Substitutions in a nanobody against a DUF6894 protein

The target is a DUF6894 domain-containing protein from Methylobacterium: MRSRRLSIGAVMPRYFFHVFDSDACHDHEGKELPNWQAAQVVAILHMGTILQNNAAEISVGDDWHMDVMNETGILLFRLDFSIVRSAILDQISNKYIYLDSNNKDL

The starting nanobody, numbered sequentially along its chain, is: EVQLVESGGGLVQPGGSLRLSCAASGRTISDYDMAWFRQAPGQEREFVAGIRAFFSYPLYADSVRGRFTNSRDNSKNTLYLQMNSLRAEDTAVYYCAAAEADIYINIFSASYFDYWGQGTLVTVSS

Predicted structure:
Amino acid sequence: MRSRRLSIGAVMPRYFFHVFDSDACHDHEGKELPNWQAAQVVAILHMGTILQNNAAEISVGDDWHMDVMNETGILLFRLDFSIVRSAILDQISNKYIYLDSNNKDL
Amino acid sequence: EVQLVESGGGLVQPGGSLRLSCAASGRTISDYDMAWFRQAPGQEREFVAGIRAFFSYPLYADSVRGRFTNSRDNSKNTLYLQMNSLRAEDTAVYYCAAAEADIYINIFSASYFDYWGQGTLVTVSS
Repeated sequence: MRSRRLSIGAVMPRYFFHVFDSDACHDHEGKELPNWQAAQVVAILHMGTILQNNAAEISVGDDWHMDVMNETGILLFRLDFSIVRSAILDQISNKYIYLDSNNKDL
Repeated sequence: EVQLVESGGGLVQPGGSLRLSCAASGRTISDYDMAWFRQAPGQEREFVAGIRAFFSYPLYADSVRGRFTNSRDNSKNTLYLQMNSLRAEDTAVYYCAAAEADIYINIFSASYFDYWGQGTLVTVSS
């Protein structure tokens, strides 16, 4: 393996954004960004886009994550998303049906 | 500055498949947000599928999720839309669209995109 550090100012670091929902979507392309802080902003914005696009498909109890790695394959940070279901959610019943007198026999 | 040419449209029976291609020239598509839109007669253009610049996760309209596969081949500078399990309601002119990436703006609105192909007609008839 040829290892050579990138020179300052010529080539920006490259970051990879891997998404793991029901499937793994590996990022083989990556994106050149000036630093890891910029990669964090990009990751957050990507997560927002995915959440908006998939809002109707995401179920209570589902989780998924995005791993942000550098070009040497080191995990820098992970963004997690989950909807945690309360144990009583399935037991909640609609005990208070607002009936008016007109609907009693309908 | 980027030119987009769609191909692959045609007549197909319900349940059939088509693969659309969007060949780009002038610029490398890896720098662009790319999307497919479609327009049925009397309707506004609607988002079908998209992929952000330098991001591998494809995005889909709910009506096509699970049936269509959007992919980008940077070596051929081409965006593909594999359409399976076609239905009559998929009948439309399909457009390829591109915009210089702005990660702060979502790609679901046609107004975001500056560069459009000529369109390719997909007809699904029983």

All structures and binding effects here are computed predictions, and none has been measured.

The first step puts methionine in place of Phe54, in the binder's CDR2. This variant is predicted to reduce binding. The phenylalanine ring lies against target Glu29 and Lys31, whereas methionine leaves Glu29 and reaches target Leu33 and Val42. Next door, binder Phe55 loses target Val19 and Ile50, so the new contacts may come at a neighbor's expense. The starting sequence remains the working design.

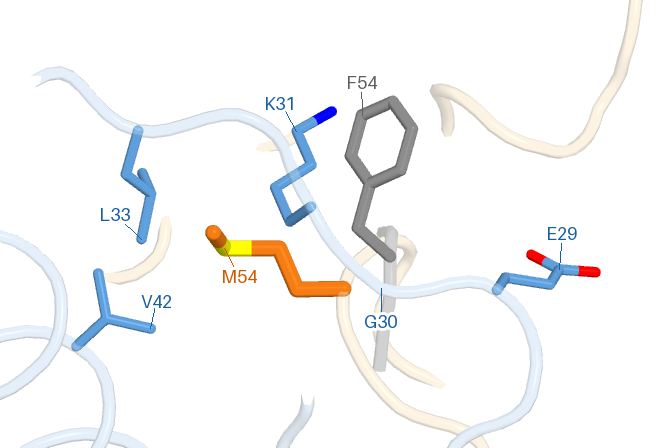
Methionine (orange) in place of binder Phe54 (gray), with target Glu29, Lys31, Leu33 and Val42 in blue. Each close-up shows one of several predicted models, with close polar atoms joined by dashes; only those that persist from model to model count as bonds in the text.

Next comes arginine in place of binder Tyr57, also in CDR2. The predicted effect on binding is strongly negative. Tyrosine rests against target Val19, Cys25 and Ile50 and hydrogen-bonds to Asp21 and Asn54. The arginine variant cannot be placed reliably on the target, perhaps because a flexible, charged chain suits this partly hydrophobic site poorly. Tyr57 stays.

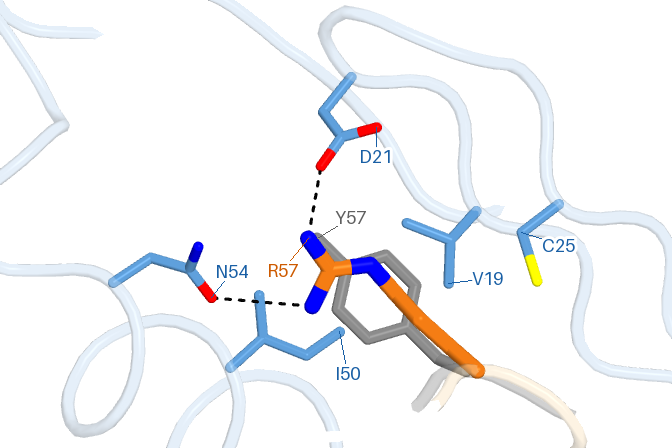
Arginine in place of binder Tyr57, with target Val19, Asp21, Cys25, Ile50 and Asn54.

With tryptophan in place of Tyr57, the binder is expected to hold the target less tightly. The larger ring still touches target Val19, Cys25 and Ile50, but the hydrogen bonds to Asp21 and Asn54 are gone. This suggests that the site rewards tyrosine's hydroxyl as well as its ring, and the working design keeps it.

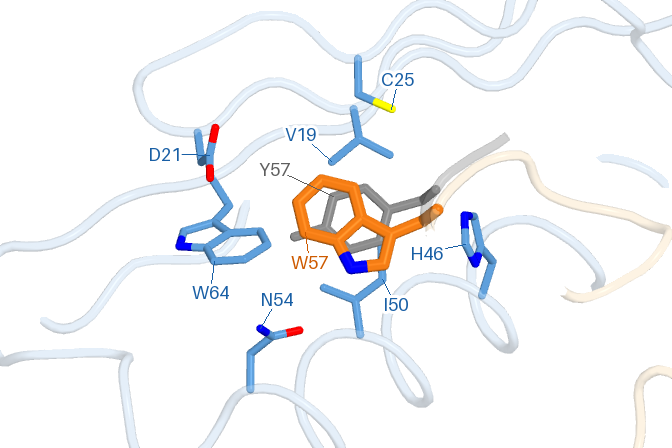
Tryptophan in place of binder Tyr57, with target Val19, Asp21, Cys25, Ile50 and Asn54.

Three substitutions now enter the binder together: tyrosine in place of Ser30 in CDR1, and leucine in place of Phe55 and phenylalanine in place of Leu59 in CDR2. The predicted outcome is an improvement. Serine only grazes target Glu29, while tyrosine lies along the target loop at Asp27, Glu29, Gly30 and Lys31, hydrogen-bonding to Asp27 and the Gly30 backbone. Leu55 keeps target His46 and Ile50 but gives up Phe17 and Val19, and Phe59 adds target Ile50. Binder Asp31 also gains a salt bridge to target Lys31, and binder Arg52 a hydrogen bond to target Thr49. This step alone cannot divide the credit, and all three substitutions join the working design.

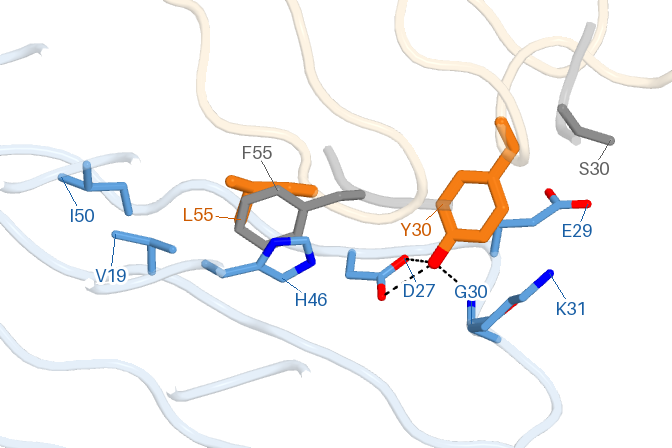
Leucine in place of binder Phe55 and tyrosine in place of Ser30, with target Asp27, Glu29, Gly30, His46 and Ile50.

A variant with histidine in place of binder Tyr30 sharply reduces predicted binding. Histidine keeps the contact with target Glu29 and the bond to the Gly30 backbone, but loses Asp27 and Lys31. The smaller ring seems to cover too little of the loop, and it is not adopted.

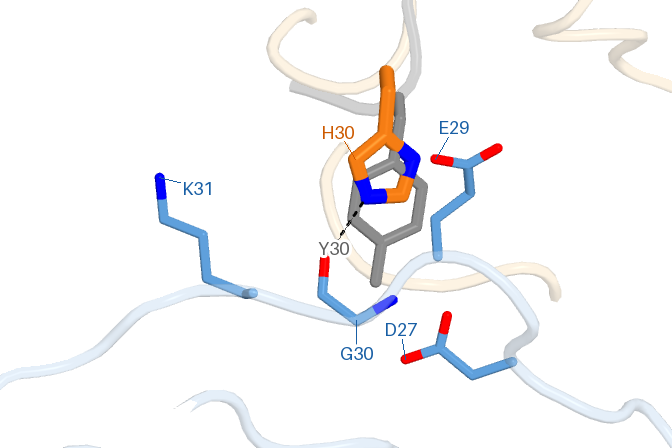
Histidine in place of binder Tyr30, with target Asp27, Glu29, Gly30 and Lys31.

The next step pairs aspartate in place of binder Tyr30 with tyrosine in place of Phe54. The computed effect on binding is strongly negative. Aspartate makes no lasting contact, and target Asp27 and Glu29 may repel it. Tyr54 still meets target Lys31 but lacks the backbone hydrogen bond that Phe54 makes to target His46. Either substitution could contribute, and both are dropped.

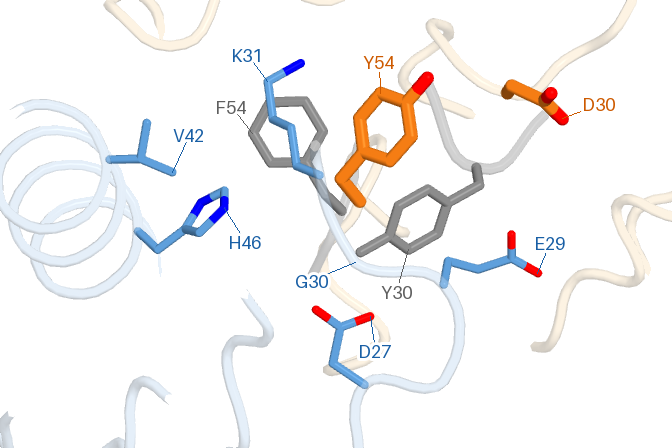
Tyrosine in place of binder Phe54 and aspartate in place of Tyr30, with target Asp27, Glu29, Lys31 and His46.

With isoleucine in place of Arg52, leucine in place of Ala53 and phenylalanine in place of Tyr104, the nanobody is predicted to bind far less tightly. In the working design, CDR2's Arg52 hydrogen-bonds to target Thr49, Ala53 brushes target His46, and CDR3's Tyr104 leans on target Leu45. The variant yields no dependable complex, so its contacts cannot show which substitution is responsible. None is kept.

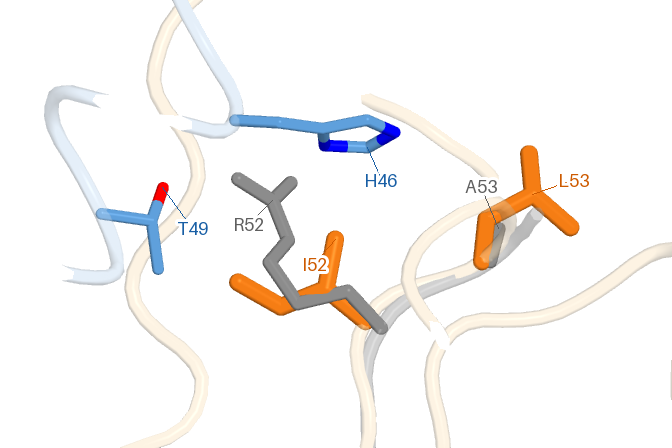
Isoleucine in place of binder Arg52 and leucine in place of Ala53, laid onto the earlier design's pose beside target His46 and Thr49.

The binder next receives serine in place of Tyr30, restoring the starting residue. The predicted outcome is a steep decline. Serine again only skims target Glu29, while binder Arg52 and Ser56 lose their hydrogen bonds to target Thr49 and the His26 backbone. Because Leu55 and Phe59 are unchanged, this reversal isolates Tyr30 as an important part of the earlier triple substitution. Tyrosine stays.

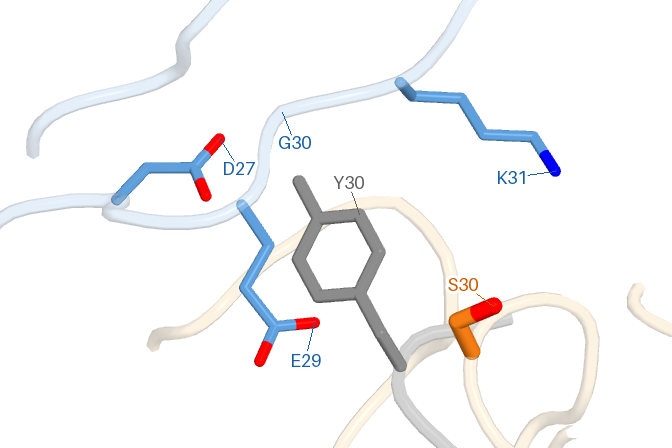
Serine in place of binder Tyr30, with target Asp27, Glu29, Gly30 and Lys31.

A variant with leucine in place of binder Phe59 and leucine in place of Asn106, in CDR3, improves predicted binding. Asn106 touches target Thr49 and makes hydrogen bonds with Gln52 and Asn53, whereas Leu106 lays a nonpolar surface against Gly48 and Gln52 of the target helix. Leu59 gives up target Ile50. In the binder's framework, Tyr60 and Arg65 regain hydrogen bonds to target Asn53, and Arg65 takes over from Tyr57 in bonding to target Asn54 but loses a salt bridge to target Glu57. The pair may seat the binder better along the helix, though neither is tested alone. Both are carried forward.

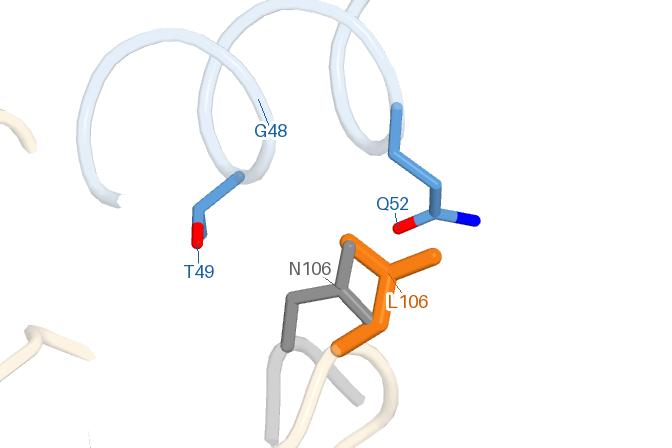
Leucine in place of binder Asn106, with target Gly48, Thr49 and Gln52.

The effect of methionine in place of binder Leu106 is predicted to be about neutral. Methionine keeps target Gly48 and trades Gln52 for Thr49, so this patch of helix appears to accept either nonpolar chain. The working design retains leucine.

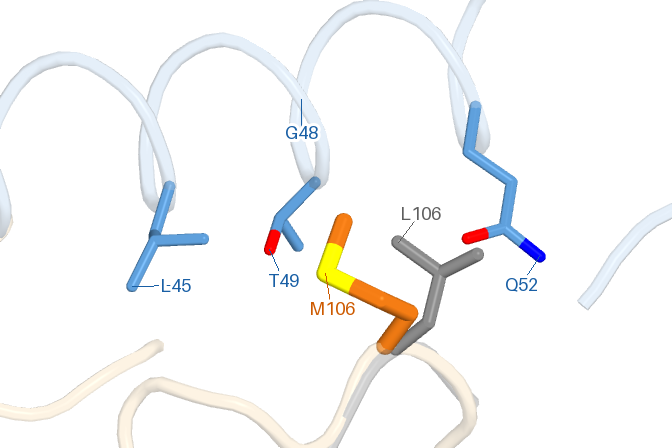
Methionine in place of binder Leu106, with target Leu45, Gly48, Thr49 and Gln52.

Given phenylalanine in place of Leu55, threonine in place of Ser56 and tryptophan in place of Leu59, the nanobody is expected to bind much less tightly. Beforehand, Leu55 meets target His46 and Ile50, Ser56 bonds to the target's His26 backbone, and Leu59 sits on target Thr49 and Asn53. Afterward, no trustworthy arrangement emerges. Since the starting design accommodates Phe55, crowding at 56 or 59 is a plausible but untested cause. All three are set aside.

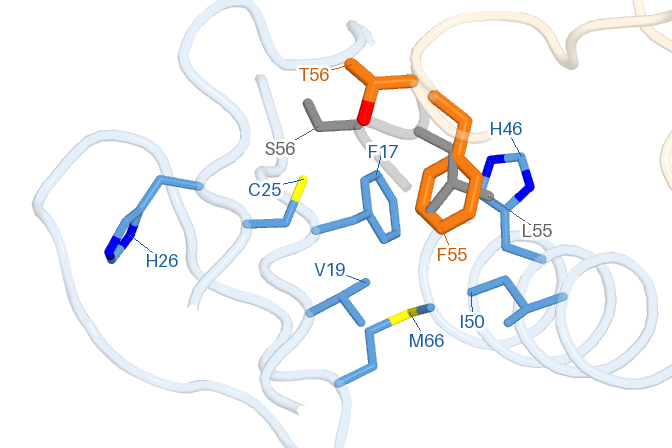
Phenylalanine in place of binder Leu55 and threonine in place of Ser56, with target Phe17, Cys25, His26, His46 and Ile50.

Another step gives the binder valine in place of Phe54 and glutamate in place of Leu55. The computed outcome is a large decline. Phe54 covers target Lys31 and His46, and Leu55 touches target His46 and Ile50, but the variant has no reliable placement. Shrinking one side chain while pushing a charge toward a largely hydrophobic patch probably undermines this region. Neither substitution is retained.

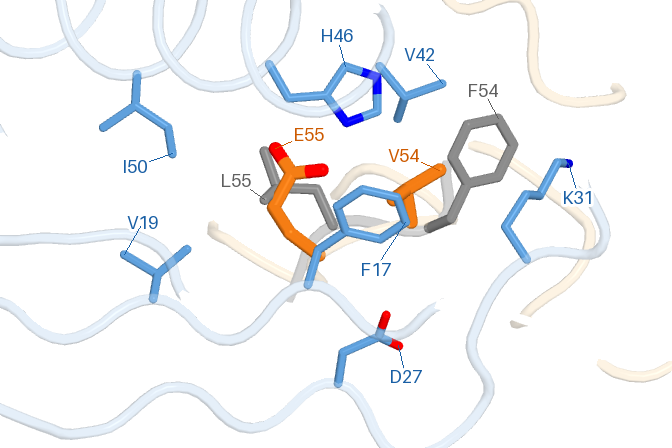
Valine in place of binder Phe54 and glutamate in place of Leu55, with target Phe17, Val19, Lys31, His46 and Ile50.

Putting valine in place of binder Tyr104 reduces predicted binding. The tyrosine rests on target Leu45, which the short valine scarcely reaches, and binder Leu106 also slips off target Gln52. Reach seems to matter here, and Tyr104 stays.

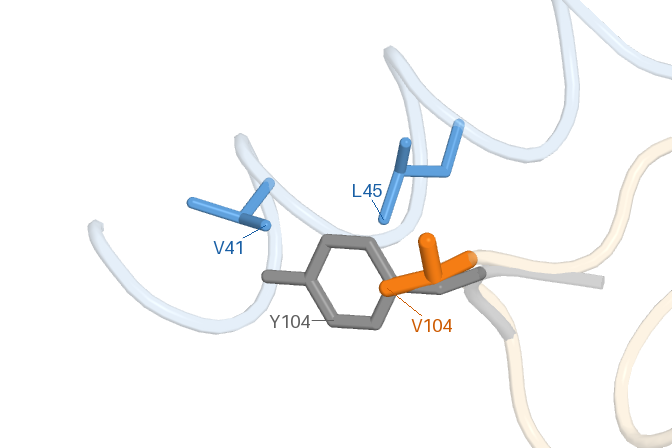
Valine in place of binder Tyr104, with target Val41 and Leu45.

The modelled effect of tryptophan in place of binder Leu55 is positive. Tryptophan keeps target His46 and Ile50 and extends to Phe17, Val19 and Met66 on the target's strands, adding a hydrogen bond to the Phe17 backbone. A broad ring system with a hydrogen-bond donor appears well matched to this hydrophobic site. The gain comes even though binder Tyr30 loses target Asp27 and some contact with Gly30. Trp55 enters the working design.

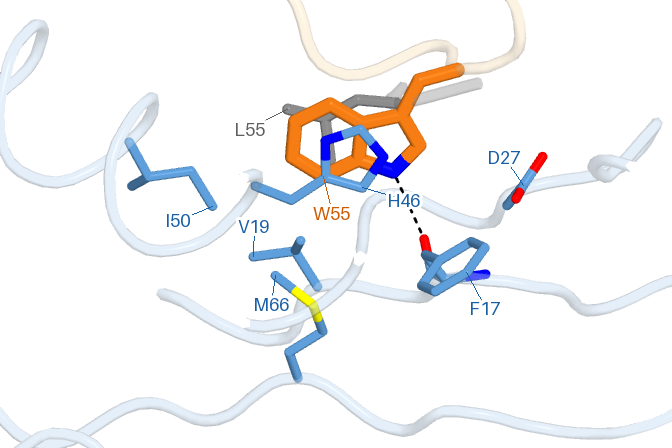
Tryptophan in place of binder Leu55, with target Phe17, Val19, His46, Ile50 and Met66.

With isoleucine in place of Tyr57, valine in place of Pro58 and isoleucine in place of Leu106, the binder is predicted to hold far less tightly. Pro58 lightly touches target Cys25 and Asn53, Leu106 meets target Gly48, and Tyr57 combines packing with bonds to target Asp21 and Asn54. The variant's binding geometry is uncertain. Earlier steps make the loss of Tyr57 a likely cause, without clearing the other two. The working design is unchanged.

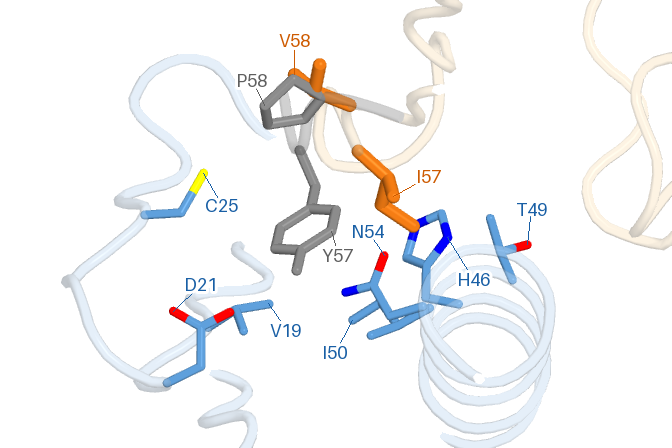
Isoleucine in place of binder Tyr57 and valine in place of Pro58, laid onto the earlier design's pose beside target Val19, Asp21, Cys25, Ile50 and Asn54.

The binder's CDR3 then takes leucine in place of Ile103. The predicted outcome is essentially no change. Both isomers touch target Val42, Leu45 and His46, suggesting that the position of the branch matters little. Ile103 remains.

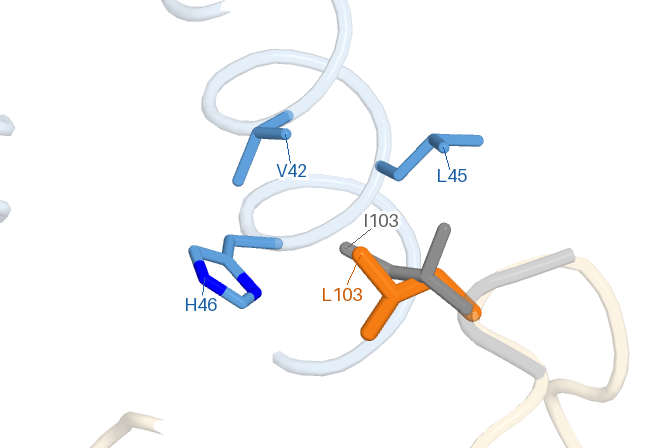
Leucine in place of binder Ile103, with target Val42, Leu45 and His46.

A variant with phenylalanine in place of binder Tyr30 greatly reduces predicted binding. Tyrosine at this stage lies against target Glu29 and bonds to the Gly30 backbone. Phenylalanine lacks only the hydroxyl, yet the complex can no longer be modelled with confidence. Together with the histidine result, this suggests that the loop needs both tyrosine's reach and its polar tip. Tyr30 is kept.

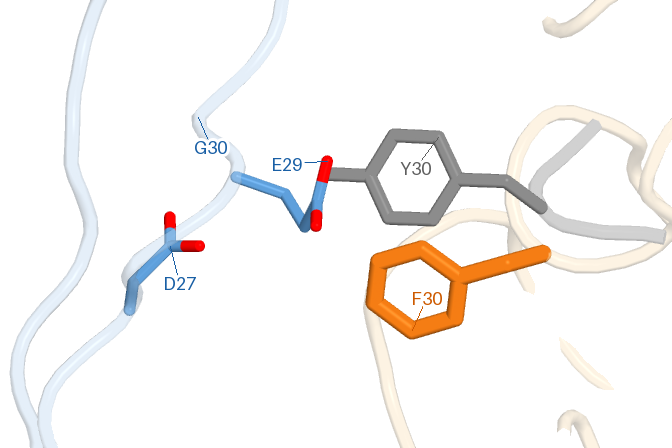
Phenylalanine in place of binder Tyr30, with target Asp27, Glu29 and Gly30.

Asparagine in place of binder Tyr30 is then combined with lysine in place of Tyr104. The expected effect on binding is strongly negative. The tyrosines engage target Glu29 and Gly30 at one site and Leu45 at the other, while neither replacement holds a stable contact. Binder Trp55 also loses target Val19 and Met66, hinting that these outer contacts help steady CDR2. Both substitutions are discarded.

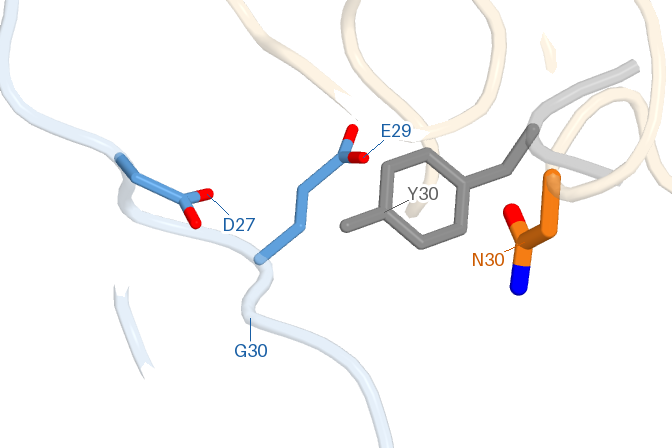
Asparagine in place of binder Tyr30, with target Asp27, Glu29 and Gly30.

The best design overall carries tyrosine in place of Ser30, tryptophan in place of Phe55 and leucine in place of Asn106. Its interface is modelled with confidence, and it is predicted to bind far better than the starting nanobody.

Its sequence is: EVQLVESGGGLVQPGGSLRLSCAASGRTIYDYDMAWFRQAPGQEREFVAGIRAFWSYPLYADSVRGRFTNSRDNSKNTLYLQMNSLRAEDTAVYYCAAAEADIYILIFSASYFDYWGQGTLVTVSS

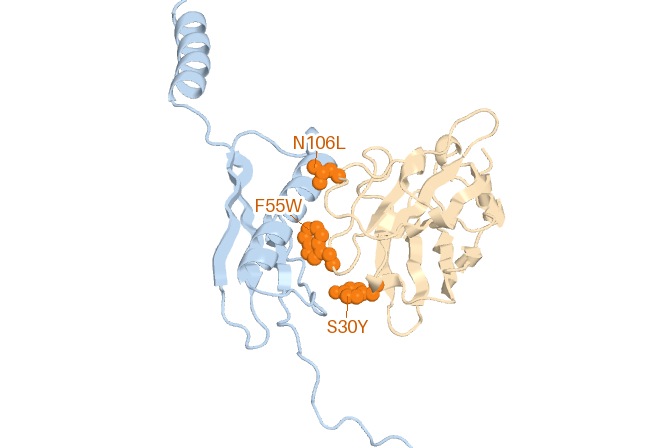
The whole final complex, with the target pale blue, the binder pale orange and the side chains that differ from the start as orange spheres.

The predictions favor a binder built around three aromatic side chains that also make hydrogen bonds: Tyr30 on the target loop at Glu29 and Gly30, Trp55 among target Phe17, Val19, His46, Ile50 and Met66, and Tyr57 reaching target Asp21 and Asn54. Around them, they favor Phe54 against target Lys31 and a large ring such as Tyr104 on target Leu45. Medium-sized nonpolar chains suit the rest of the target helix, with leucine at binder position 59, isoleucine or leucine at 103, and leucine or methionine at 106. They argue against replacing the tyrosine at 30 or 57, even with another aromatic residue, and against shortening 104. New charges at 30, 55, 57 or 104 also appear only in variants predicted to bind far worse, although only the one at 57 is tested alone.